User: Which surface of the viral histone-like protein does this minibinder cover?

Target: MAKKKTTRKKTTKKKASSTEMKPRTKTEIFGSISEDTGLTRKEVASVFESMSSLIKKDIGRRGPGTFTVPGLLKIRKHRKPATKRRFGKNPFTGEEQWFAAKPAKNVVKFTALKGLKEMV

Starting binder: EEEEEEVEVEIPDGMSAREAAEEMKRALLKLPPPSAKGYFIAAVTGKAAVEAIFEEDDMDEEEEEEIDEVFSEFEEEAAERFASS

Backbone model:
């Protein structure tokens, strides 16, 4: 019986003041952008999906290894090849030893641009 | 003045998709975005970067779901950190 539908939204408590420290959810972000641009929320979501697709292409092995969200964030990826087992001197002990082979790896670097920092 | 902040993530071959996503999330939380939009952009870009790396290895649907789950946690974690300030 207790289907108090109208009473259960306390969790949302959309009592968001202008200084509320709770960040917007994805839905609220899409709604805000939709309002500001005149695009529908579905169109805004499509923009972000397209951007994600571009990032995957540019960062993937067939891309240039870099992508910039203008003014917000820069992504750079490069691949370090596997290293073979090598014989060398331990710089701490001075002893010669075999250094283990290392697998190839991807190194991704994110740089926050000024526009991102100014999104306060 | 210095406004740029950089984080670096290393993803060796052999790391699982979930583990890579968690490392990416951890690194991105070190970026200084003070707003929900900043965390959202970081999450979108980080998720896409992980997927790009793992698509080279024919990532399956289960791995895609794991990555999505980790970055869903990112948004909630960022929201809590921001709210606690």
């Amino acid at each position: 019986m207790a289907k108090k539908k109208t009473t259960r939204k306390k969790t949302t408590k959309k009592k968001a003041s202008s200084t509320e420290m709770k960040p917007r959810t994805k839905t609220e972000i899409f709604g805000s952008i939709s309002e500001d641009t005149g695009l529908t929320r579905k169109e805004v979501a499509s923009v972000f999906e397209s951007m994600s697709s571009l990032i995957k292409k540019d960062i993937g092995r067939r891309g240039p290894g870099t992508f910039t969200v203008p003014g917000l964030l820069k992504i750079r990826k490069h691949r370090k090849p596997a290293t073979k087992r090598r014989f060398g001197k331990n710089p701490f002990t001075g002893e010669e030893q075999w250094f283990a082979a290392k697998p190839a790896k991807n190194v991704v670097k994110f740089t926050a641009l000024k526009g991102l920092k100014e999104m306060v | 003045e210095e406004e740029e902040e950089e984080v670096e993530v290393e993803i060796p071959d052999g790391m699982s998709a979930r583990e890579a996503a968690e490392e990416m999330k951890r690194a991105l939380l070190k970026l200084p975005p003070p707003s929900a939009k900043g965390y959202f952009i970081a999450a979108v870009t980080g998720k896409a970067a992980v997927e790009a790396i793992f698509e080279e290895d024919d990532m399956d649907e289960e791995e895609e779901e794991e990555i999505d789950e980790v970055f869903s946690e990112f948004e909630e974690e960022a929201a809590e950190r921001f709210a606690s300030s």

Advisor: It covers an exposed strand and the largely hydrophobic helical face beside it. The binder's first strand and following loop pair backbone to backbone with target A104 to A112, while its second helix lies across target F30, F48, I55 and I59. Acidic binder residues meet surrounding lysines and arginines. All structures and outcomes here come from comparing computed models, not from measurement.

User: Is the L31M/G38A/A49V candidate predicted to retain less affinity than the starting binder?

Advisor: No, it is predicted to hold more, and becomes the parent, the design that further changes build on. All three positions previously only grazed the target. Now M31, in a loop, rests on target L73, F110 and A112. In the second helix, A38 meets target L116, and V49 reaches target I59, I75, V108 and F110. Fuller hydrophobic packing probably helps, though no single change can be credited.

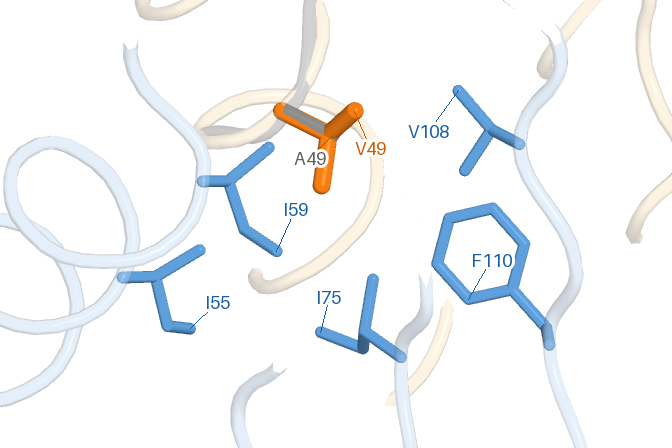
A49V, with the old side chain gray, the new one orange, and target I55, I59, I75, V108 and F110 blue. The close-ups each come from a single predicted structure, whose polar contacts are dashed; the discussion ignores those that don't recur across predictions.

User: How does E10Y/S35F/T45V alter recognition of the target?

Advisor: Predicted recognition is about unchanged, so the parent stays. Loop residue F35 settles against target L73, F110 and L116, and V45 adds target F110, but Y10 gives up a salt bridge to target K105. Binder L28 and M31 also lose packing, so gains and losses may cancel.

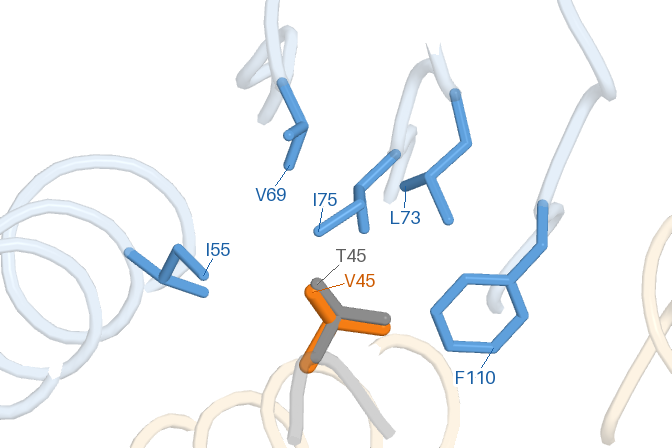
T45V beside target I55, L73, I75 and F110.

User: What does P12F do to predicted affinity?

Advisor: It leaves it essentially alone and is not kept. At the end of the binder's first strand, phenylalanine leans on target P103 and K105, where proline made little contact. That patch may be too exposed to reward an aromatic ring.

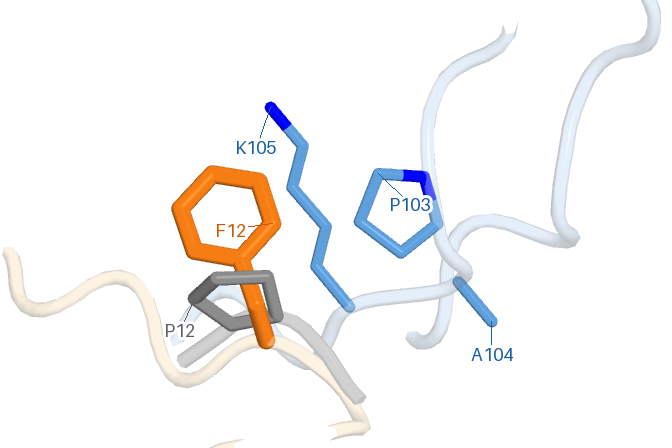
P12F near target P103, A104 and K105.

User: Does E8V/E10W/A48S retain less modelled affinity than the parent?

Advisor: Yes, far less in the prediction, and it is dropped. In the parent, E8 lies against target V107 and K109, E10 pairs with target K105, and A48 fits against target S52 and I55. The candidate cannot be placed reliably, so lost charge attraction and a polar group in a snug site are only possible causes.

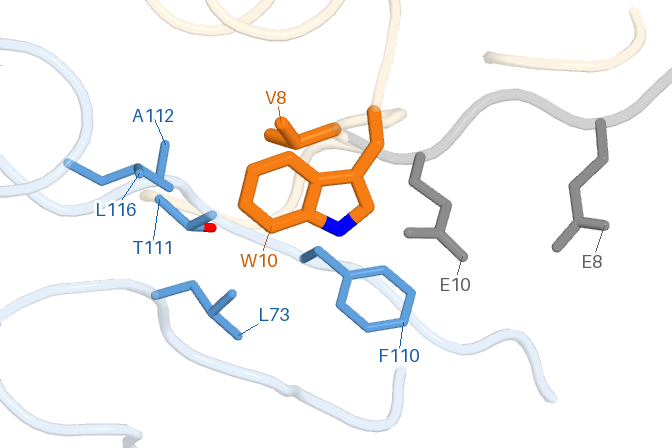
E10W and E8V, with the parent overlaid on the new pose, and target L73, F110 and L116.

User: How does E5Y/E10P/E51H affect recognition?

Advisor: Predicted recognition worsens sharply, and the parent stays. Y5 preserves the backbone hydrogen bond to target A112, but P10 and H51 lose salt bridges to target K105 and K56, respectively. Proline also suits strands poorly and may disturb the pairing.

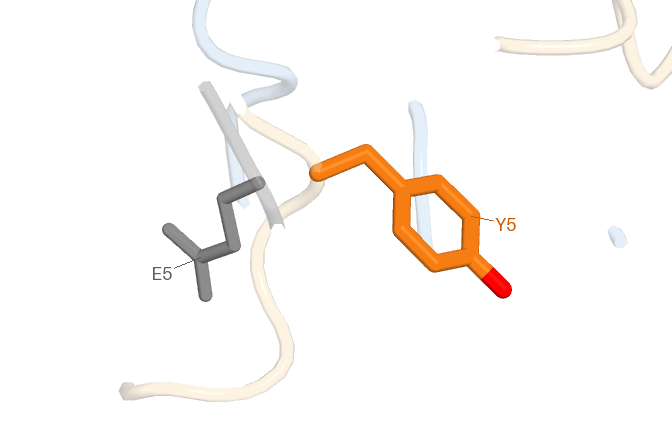
E5Y, with the parent overlaid on the new pose and no target residue near enough to draw.

User: What does D13W/V44L/A48D do to expected affinity?

Advisor: It greatly reduces it in the model and is discarded. The parent's D13 forms a salt bridge with target R79 and a backbone hydrogen bond with target A104, while V44 touches target F48. No trustworthy pose emerges for the candidate. Losing that bridge, crowding the helix or burying aspartate beside target I55 could each contribute.

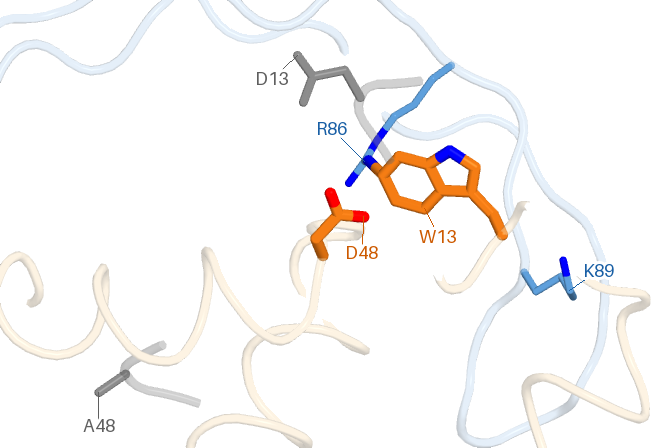
D13W and A48D, with the parent overlaid on the new pose, and target R86 and K89.

User: Is E8L/S35M/A52H expected to bind more weakly than the parent?

Advisor: Yes, predicted binding is weaker, so it is set aside. L8 keeps the old neighbours. M35 gains target L73, F110, T111 and A112, but binder M31 loses the first two, suggesting competition for one patch. In the second helix, H52 loses alanine's contact with target I59.

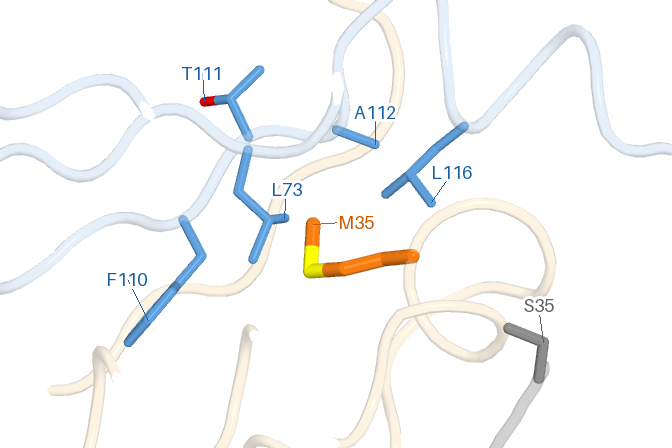
S35M, with the parent overlaid on the new pose, near target L73, F110, T111 and A112.

User: How does P33L alter recognition?

Advisor: Predicted recognition improves, and this becomes the parent. The loop proline had no stable contact, whereas leucine packs against target L116. Binder I41 also reaches that residue, and binder E56 gains a salt bridge to target R61. This lone change earns the credit, probably by extending the hydrophobic cluster.

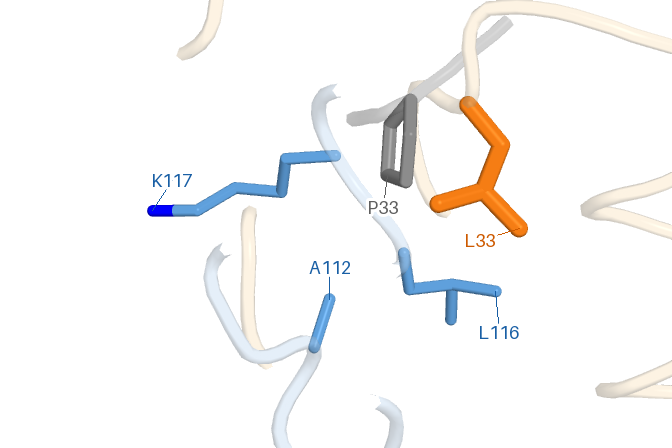
P33L beside target A112, L116 and K117.

User: What does P34A/K37F/I41F do to computed affinity?

Advisor: It reduces it in the prediction, so the parent stands. A34 loses packing against target K117 and M119. F37 loses target I29 and lysine's hydrogen bond to the backbone of target V120. F41 trades target F48 and M119 for M51, V69, L72 and L73, which apparently does not compensate.

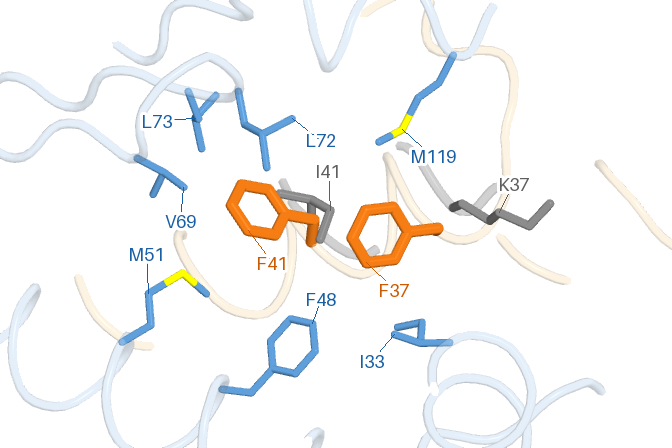
I41F and K37F among target F48, M51, V69, L72, L73 and M119.

User: Does E5K/E8K/E51S retain less predicted affinity?

Advisor: No, it is predicted to retain about the same, and is not adopted. K5 keeps the backbone bond to target A112, which needs no particular side chain, and K8 still touches target V107. S51 loses the salt bridge to target K56, but binder E55 forms one, perhaps covering the loss.

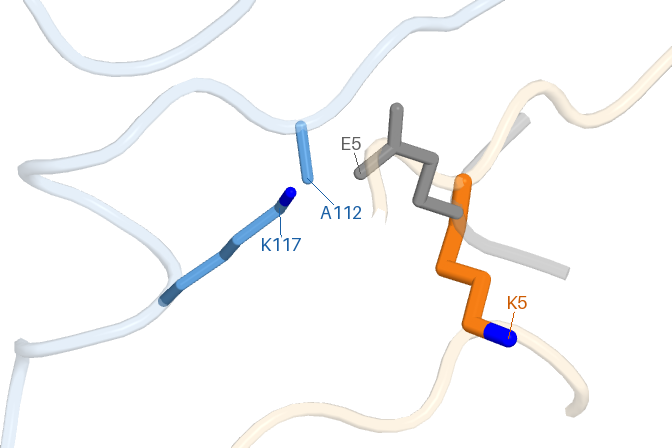
E5K near target A112 and K117.

User: How does P34A/T45A/A52K affect recognition?

Advisor: Modelled recognition improves, making this the parent. A34 loosens contact with target K117 and M119, and A45 with target I55, L73 and I75. K52 lies along target K56 and G60 instead of K56 and I59. Meanwhile, binder V44 gains target M51, and binder A48 and E55 engage target K56. The helix may seat better, but the individual contributions are unresolved.

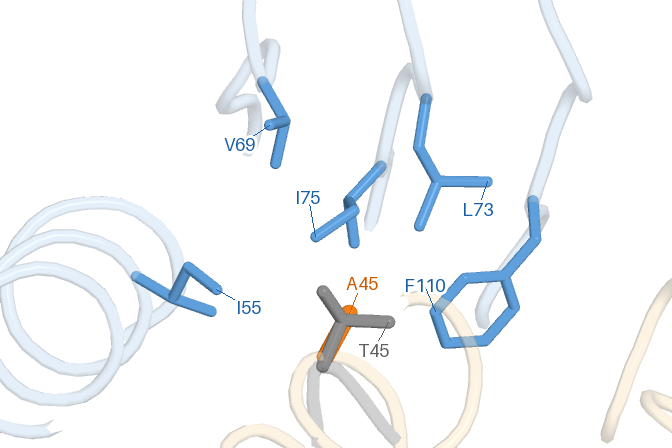
T45A facing target I55, L73, I75 and F110.

User: What does E3G/K37F/F54M do to predicted affinity?

Advisor: It lowers it in the model and is rejected. G3 loses a backbone hydrogen bond to target K117, and F37 loses target M119 and the bond to V120. Binder position 54 has no lasting contact either way. K37F has now appeared in two poorer candidates, suggesting that lysine matters there without proving it.

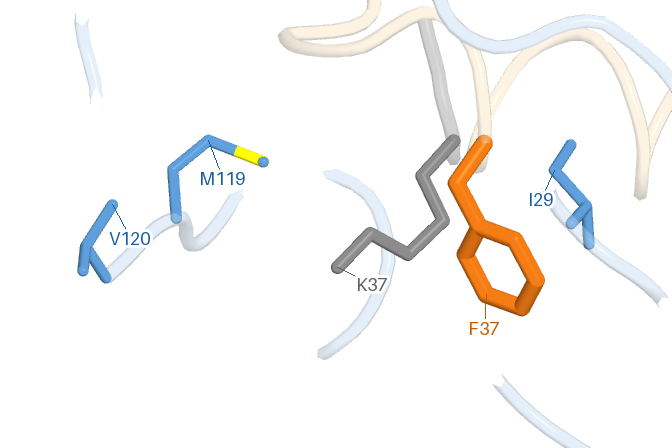
K37F beside target I29, M119 and V120.

User: Is K30E/A42L/S72E predicted to hold the target less tightly?

Advisor: No, its predicted hold is similar, and the parent remains. L42 adds packing against target L73 and L116, while binder V7 and V44 lose target F110 and M51, respectively, possibly an even trade. Neither new glutamate makes a steady contact.

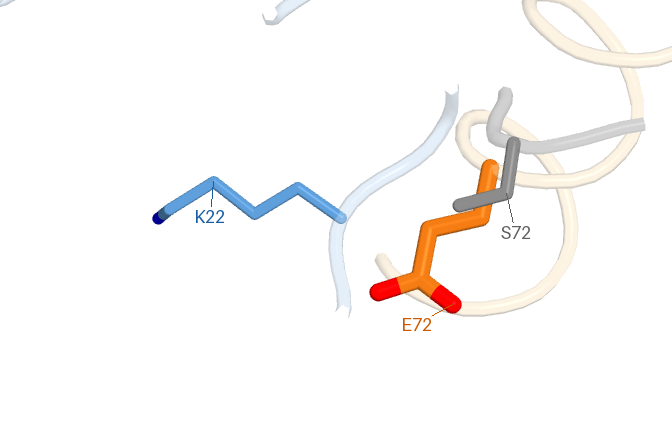
S72E near target K22.

User: How does E3L/I11Q/A34T alter recognition?

Advisor: Predicted recognition becomes far worse, and the candidate is dropped. The parent's E3 and I11 make backbone hydrogen bonds with target K117 and N106, while A34 only brushes the target. Glutamine might unsettle the binder's strand, but without a dependable pose the contacts cannot explain the result.

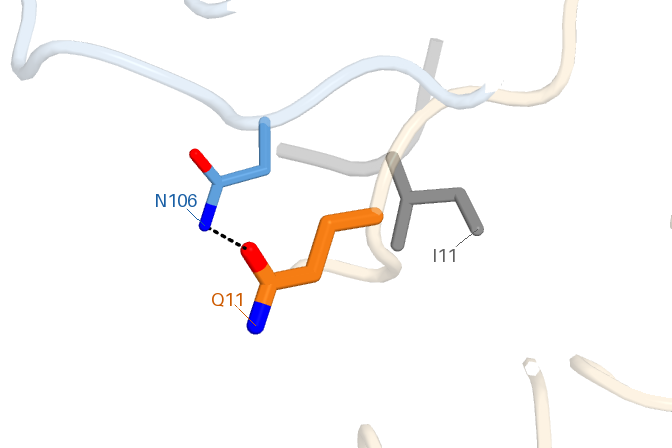
I11Q beside target N106.

User: What does E51L do to expected affinity?

Advisor: It leaves the prediction about level and is not kept. Leucine still lies against target K56 but cannot form the salt bridge. That bridge seems dispensable, perhaps because binder E55 pairs with the same lysine.

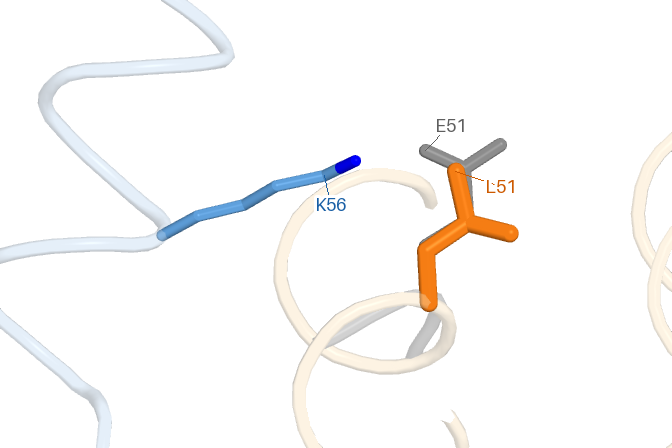
E51L beside target K56.

User: Does P12F, made on this parent, retain less predicted affinity?

Advisor: No, the prediction is again about the same, and proline stays. The ring adds packing against target P103 and K105, while binder E10 loses target V107. Extra contact at this edge appears to offer little.

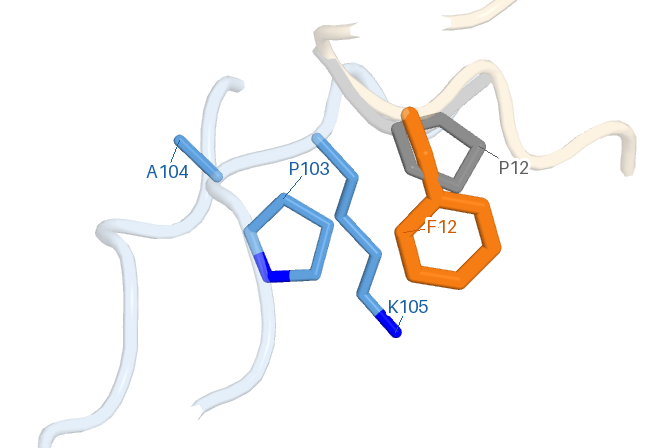
P12F alongside target P103, A104 and K105.

User: How does E3D/E6Q/E51R affect recognition?

Advisor: Computed recognition is essentially unchanged, so the parent stays. D3 loses the bond to target K117, Q6 loses the salt bridge to target R76 and hydrogen bond to T111, and R51 puts positive charge near target K56. The contacts do not explain this tolerance, although solvent exposure could soften such losses.

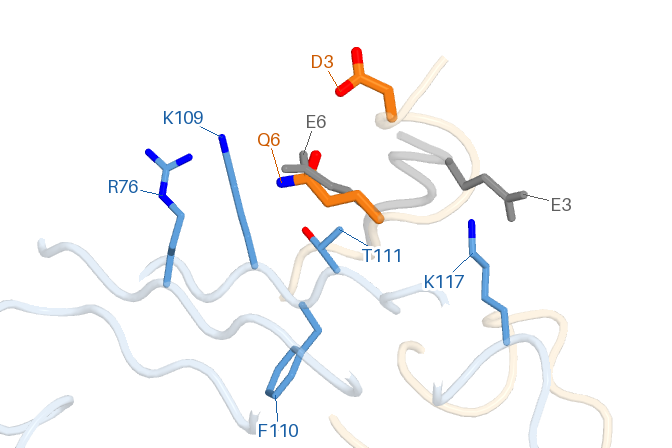
E6Q and E3D near target R76, K109, T111 and K117.

User: What does S72E alone do to modelled affinity?

Advisor: It leaves it much the same and is not carried forward. In the binder's third helix, serine only skims target K22, and glutamate finds no stable partner. An opposite charge nearby does not guarantee a salt bridge.

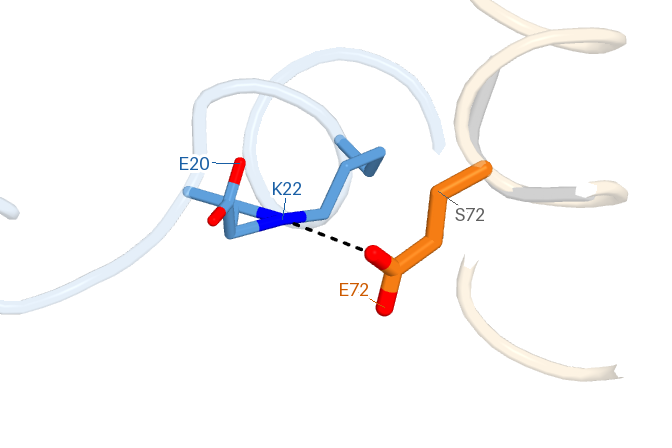
S72E with target E20 and K22.

User: Does E4L/F40I/E75K retain less predicted affinity than the parent?

Advisor: Yes, it is expected to retain less, and is discarded. Binder F40 spans target K26, I29, F30 and F48, whereas isoleucine reaches only I29. L4 loses target T111, and binder position 75 stays marginal. Losing the broad ring is a plausible cause, though it is not tested alone.

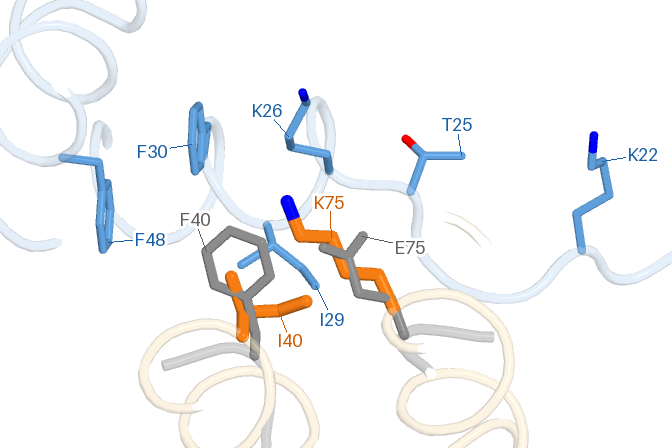
F40I and E75K near target K26, I29, F30 and F48.

User: Which design comes out best overall?

Advisor: The one carrying L31M/P33L/P34A/G38A/T45A/A49V/A52K. It is predicted to bind far better than the start, with a confidently modelled interface.

Its sequence is: EEEEEEVEVEIPDGMSAREAAEEMKRALLKMPLASAKAYFIAAVAGKAVVEKIFEEDDMDEEEEEEIDEVFSEFEEEAAERFASS

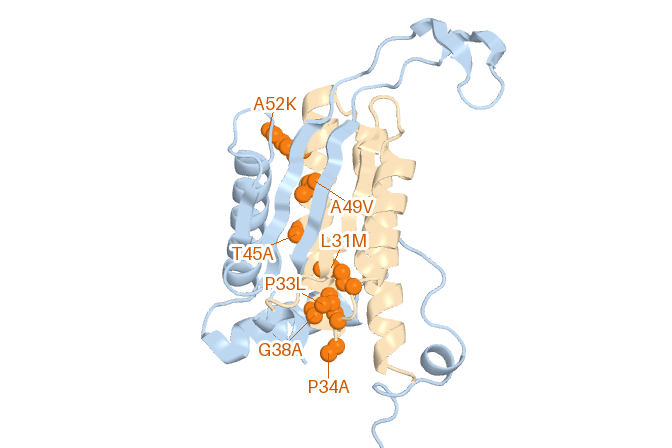
The final complex, with the target pale blue, the binder pale orange and side chains differing from the start as orange spheres.

User: What does this target want from a binder?

Advisor: The predictions favor a regular strand beside a closely fitted hydrophobic helix. Binder V7, V9 and I11 pair with the backbone of target F110, V108 and N106, and binder D13 anchors the following loop at target R79.

They favor nonpolar side chains around target F110 and L116, supplied by binder M31, L33, A38, I41 and V49, with L33 the only gain shown in isolation. Along the helix, the preferred design has an aromatic F40, small A45 and A48, and lysines at 37 and 52. Acidic binder residues meet target K56 and R61 at the rim, although the salt bridge from binder E51 is replaceable.

The predictions argue against proline within the strand, polar replacements at binder 11 or 48, phenylalanine at 37 and loss of the ring at 40, though each warning comes from combined changes. Added bulk at binder 12, 35 or 42 brings no predicted gain in these candidates, where new contacts come with losses elsewhere.